The target is a glutathione S-transferase-like protein from Shewanella: MITLYGTPNTRSVRVLWALEETGIAYDYRKMDLKGGECRQAEYLAINPNGKVPALVDGDLTLLETNAICHYIAELGTDLLPNDIKARAKVRQWNDFALSELEVAPWMLLKNQLIYPSDERLAPEALRSTMVWESQRAQGILILALEHQDYLLPTGFSLADIHICVGLLMHFKTDLPLRPELLPYLKRCMSRPAIARLQAMGELPPLPL

The starting binder is a nanobody, numbered sequentially along its chain: EVQLVESGGGLVQAGGSLRLSCVASGITISGRVLAWYRQPPGNERDWVATILRESTSYADSVKGRFTVSRDNAKNTLYLQMNSLEPEDTATYYCWDWIGNIWGQGTLVTVSS

All structures and effects on binding described here are computed predictions, not measurements.

The first mutant combines L52Y in CDR2 with W97D in CDR3, and it scores far below the starting design, which remains the baseline. Binder L52 normally rests against target F171, L206 and P207, while binder W97 hydrogen-bonds to target N9 and lies against L168, K172, P204 and L206. The mutant cannot be placed reliably on the target. A small, charged aspartate is probably a poor substitute for an indole ring in such nonpolar surroundings, although the tyrosine may also contribute.

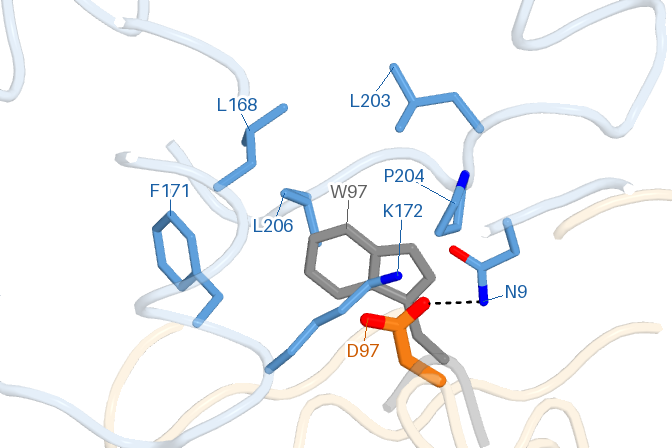
W97D among target N9, L168, F171, K172, L203, P204 and L206, with the old side chain gray, the new one orange and target residues blue. The close-ups each come from a single predicted structure, whose polar contacts are dashed; the text follows the consensus of the predictions, so the two can differ.

Pairing L52V with I101G is predicted to impair binding. No dependable complex emerges, but the shorter valine may fail to span target F171, L206 and P207 as leucine does. Binder I101, in CDR3, only grazes target K34, so any cost of glycine there more likely comes from loosening the loop.

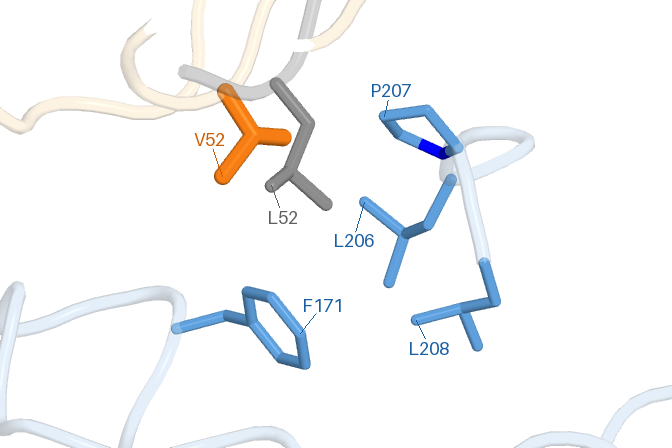
L52V beside target F171, L206, P207 and L208.

The mutant carrying R53M and I101W scores below the baseline. Binder R53, in CDR2, leans on target F171 and forms a salt bridge with D174. Methionine could mimic the nonpolar stem of arginine but not its charge, and tryptophan adds bulk at the edge of the interface. With the mutant's placement uncertain, either could be responsible.

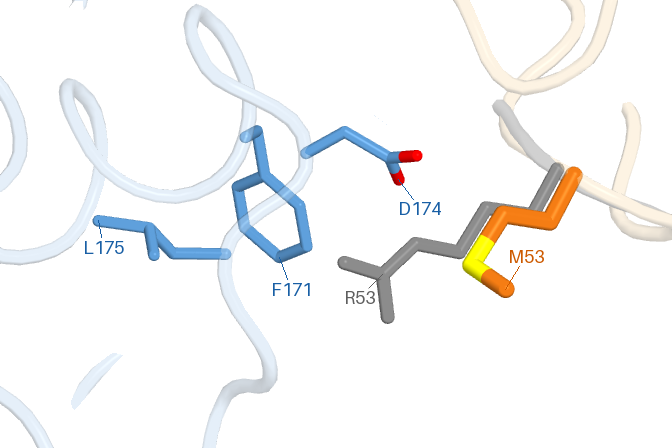
R53M beside target F171, D174 and L175.

L52V together with G99L also scores below the baseline. Binder G99, in CDR3, makes only glancing contact with target L113, and the model offers no trustworthy view of the new contacts. Since both mutants containing L52V lose ground, suspicion falls on the valine, although neither tests it alone.

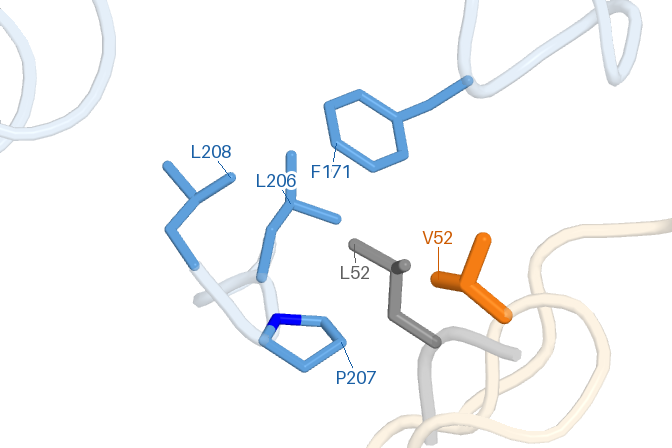
L52V with target F171 and L206 through L208.

Combining S55F with W97N is predicted to impair binding severely. Asparagine can form hydrogen bonds, as binder W97 does with target N9, but it lacks the broad face that covers target L168, K172, P204 and L206. In CDR2, phenylalanine may crowd target P207 where serine fits. Both explanations are inferences, because the mutant has no well-defined binding mode.

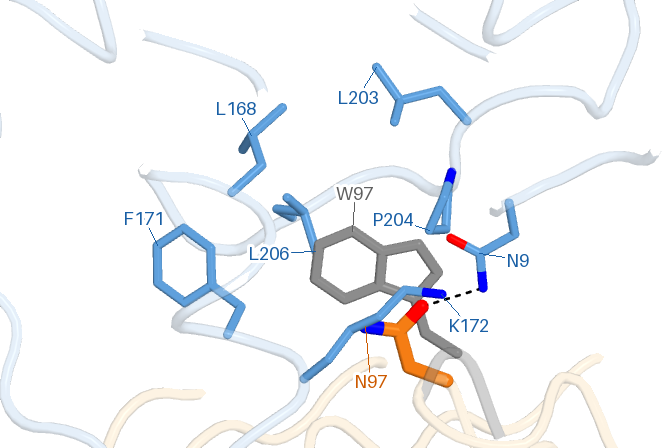
W97N among target N9, L168, F171, K172, L203, P204 and L206.

With T50H and I101T, the nanobody scores below the baseline. Binder T50, in CDR2, hydrogen-bonds to the backbone of target P205 and sits against P207. A larger histidine ring is unlikely to preserve that geometry, whereas binder I101 has little contact to lose. The modelled complex is too uncertain to confirm this reading.

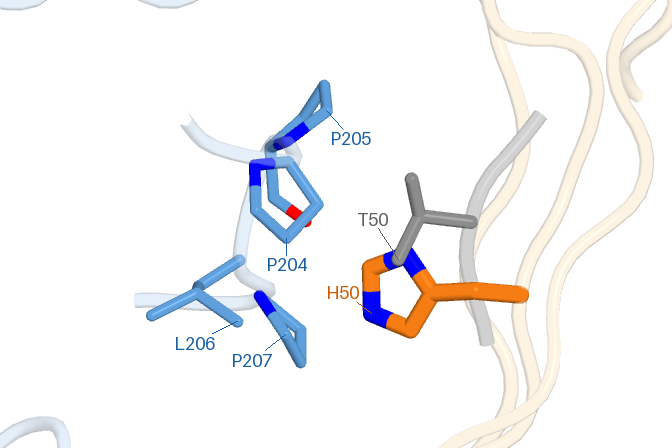
T50H beside target P204, P205, L206 and P207.

The CDR2 mutations S55K and S57A are predicted to improve binding. Both positions stay in contact with target P207, and the longer lysine reaches the backbone of target L208 to form a hydrogen bond, despite approaching the like charge of target K186. Alanine sheds a hydroxyl, which may suit the nonpolar proline ring. The gain belongs to the pair, and both are carried forward in the new baseline.

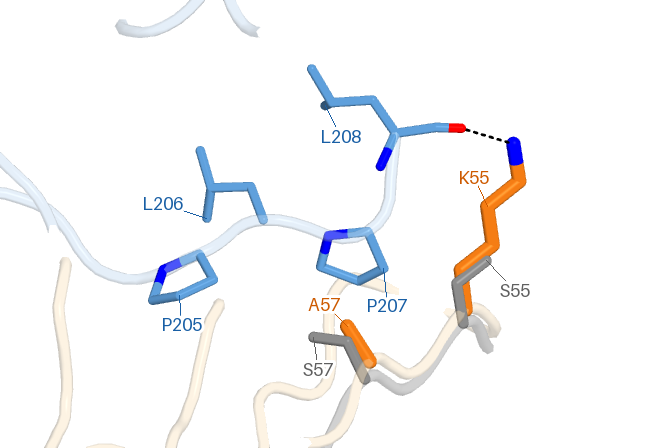
S55K and S57A along target P205, L206, P207 and L208.

The reversion K55S, accompanied by G99L, scores about level with this baseline. Serine keeps the contact with target P207 but gives up both the bond to L208 and the approach to K186, while the new leucine meets target L113. Elsewhere, binder R53 gains a hydrogen bond to the backbone of target T173, and binder N100 loses one to that of target P8. These changes may offset each other, or the lysine may matter little. Neither mutation is kept.

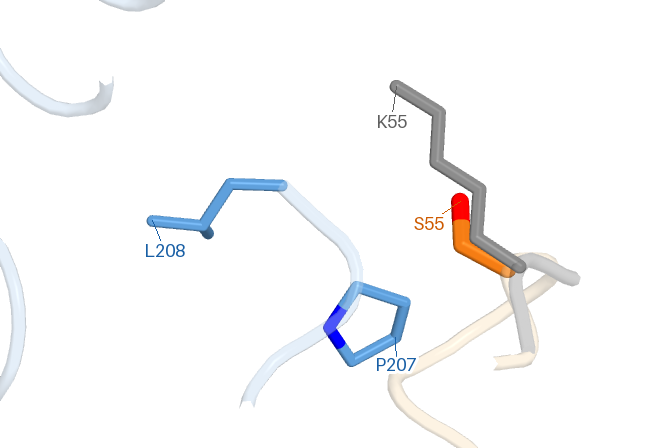
K55S beside target P207 and L208.

L52F with A57V leaves predicted binding essentially unchanged. Phenylalanine retains target F171 and P207 but trades L206 for D174, while valine now touches L206 as well as P207. Binder W97 exchanges target L203 for F171, and binder R53 loses its contact with target F171 and its bond to the L175 backbone. The packing seems to be redistributed without net benefit, and the baseline stands.

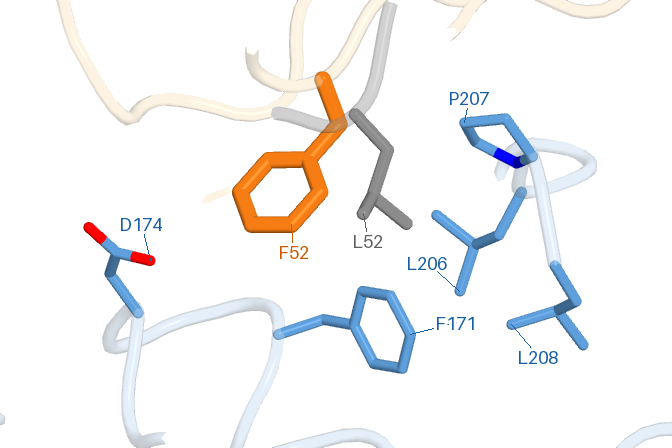
L52F among target F171, D174, L206, P207 and L208.

V33I in CDR1 and N100D in CDR3 together score below the baseline. Isoleucine keeps target F171 and also reaches L206, but binder W97 loses its contacts with target K172 and L206, so the extra methyl group may be crowding the tryptophan. Aspartate touches target P8, yet lacks the asparagine's hydrogen bond to that residue's backbone and its contact with N9. Either mutation could account for the decline.

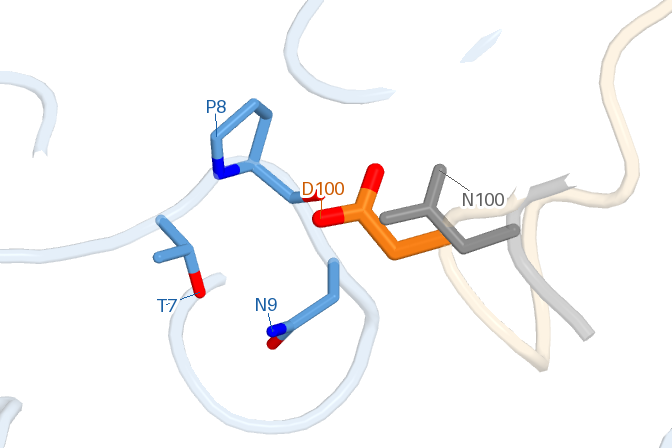
N100D beside target T7, P8 and N9.

The combination of L52I and G99A is predicted to impair binding greatly. No reliable complex is obtained, and binder G99 only brushes target N9 in the baseline, so contacts do not explain the size of the loss. Isoleucine, like valine, branches next to the backbone, a shape that may fit against target F171, L206 and P207 less well than leucine or phenylalanine.

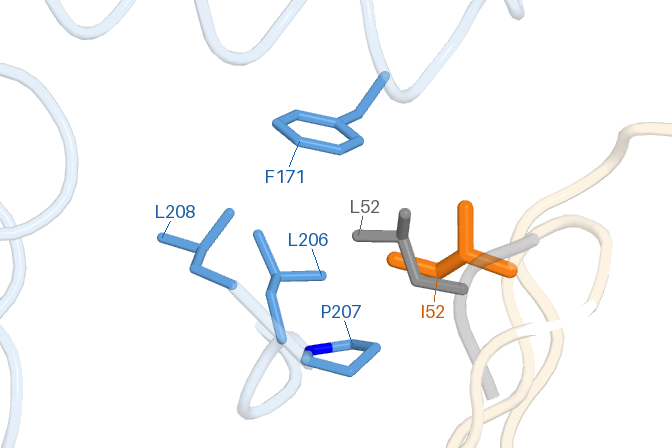
L52I beside target F171, L206, P207 and L208.

A mutant bearing T56L and I98L scores far above the baseline. Binder I98 rests on target K172, whereas leucine, branching farther from the backbone, also reaches target L109 and L113. Binder R32 gains a hydrogen bond to target Q112, although binder W97 loses contact with target L203. Position 56 in CDR2 scarcely meets target P207 before or after, so the new hydrophobic packing from CDR3 is the likelier explanation, though it is not tested separately. Both mutations enter the baseline.

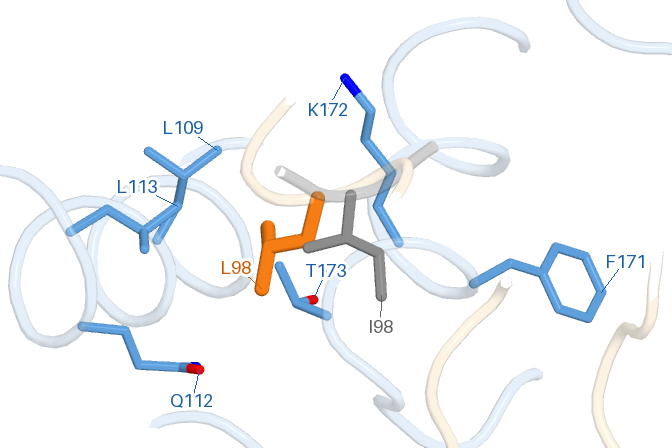
I98L among target L109, Q112, L113, F171, K172 and T173.

Introducing V33A and G99E is predicted to impair binding sharply. Alanine no longer holds the valine's contact with target F171, and glutamate brings a charge against the nonpolar target L113. The bond from binder R32 to target Q112 disappears, as does the contact of binder L52 with target L206. A gap in the packing and a poorly accommodated charge are both plausible causes.

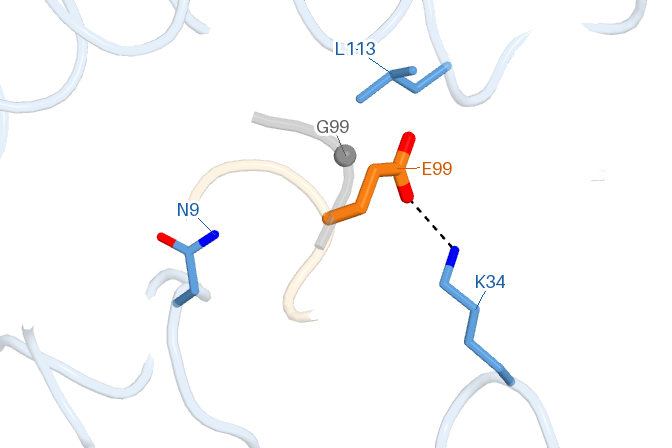
G99E near target N9, K34 and L113.

G99S paired with N100D scores above the baseline and replaces it. Serine settles against target L113, which glycine hardly reached. Aspartate rests on target N9, where the asparagine of the preceding baseline only skimmed P8, N9 and K34. This stretch of CDR3 therefore appears better seated. Because N100D also occurs in the lower-scoring V33I mutant, its effect may depend on context, or its partners may decide both outcomes.

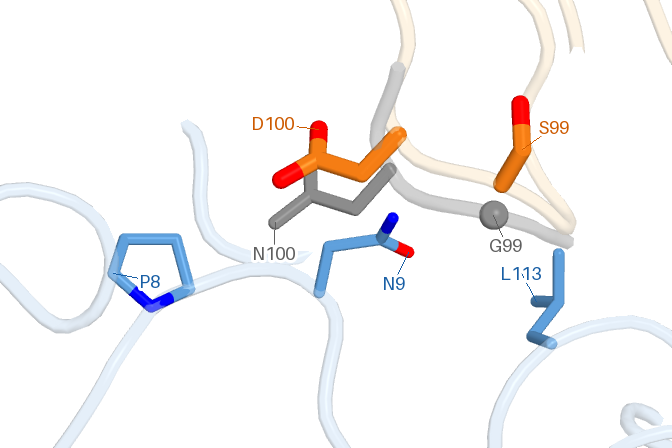
N100D and G99S near target P8, N9 and L113.

The CDR3 mutations W95S and W97Y score far below the baseline. Binder W95 lies against target N9 and P204, whereas serine offers only a hydrogen bond to N9. Tyrosine contacts target L168, L203, P204 and L206 and bonds to the K172 backbone, but forfeits the tryptophan's hydrogen bonds to N9. The nanobody shifts and makes some new contacts, while binder L52 leaves target L206 and binder R53 leaves target F171 and L175. The large rings probably help set the orientation of the whole interface.

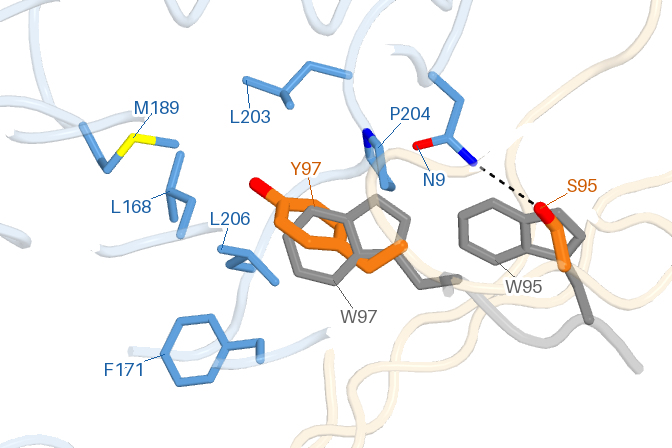
W97Y and W95S among target N9, L168, F171, M189, L203, P204 and L206.

The best design carries S55K, T56L, S57A, I98L, G99S and N100D. It scores far above the starting nanobody, and its interface is modelled with confidence.

Its sequence is: EVQLVESGGGLVQAGGSLRLSCVASGITISGRVLAWYRQPPGNERDWVATILREKLAYADSVKGRFTVSRDNAKNTLYLQMNSLEPEDTATYYCWDWLSDIWGQGTLVTVSS

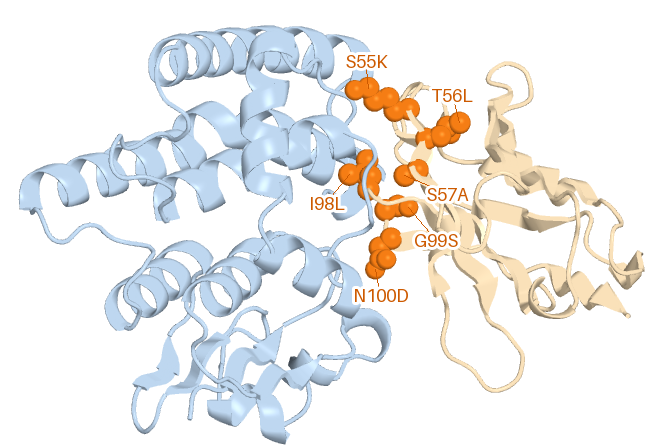
The final complex, with the target pale blue, the binder pale orange and side chains that differ from the start shown as orange spheres.

Against this target, the predictions favor a binder that covers the proline-rich segment from P204 to L208 and the nearby F171. In CDR3, they favor tryptophans at 95 and 97, bridging that segment and target N9. In CDR2, they favor threonine at 50 to bond to the target backbone, leucine at 52 for nonpolar packing, with phenylalanine apparently tolerated, and arginine at 53 opposite target D174. Binder W47, K55 and A57 complete the cover, although the lysine may be dispensable. Toward target L109, Q112 and L113, the preferred arrangement has binder L98 for hydrophobic contact, R32 for a hydrogen bond and a small serine at 99, accompanied by D100 against target N9.

Since the mutations come in pairs, the cautions about individual binder positions are inferences. The predictions weigh against smaller or more polar replacements for the tryptophans, valine or isoleucine at 52, histidine at 50, loss of the charge at 53, a change in the size of V33, and an acidic residue at 99 against target L113.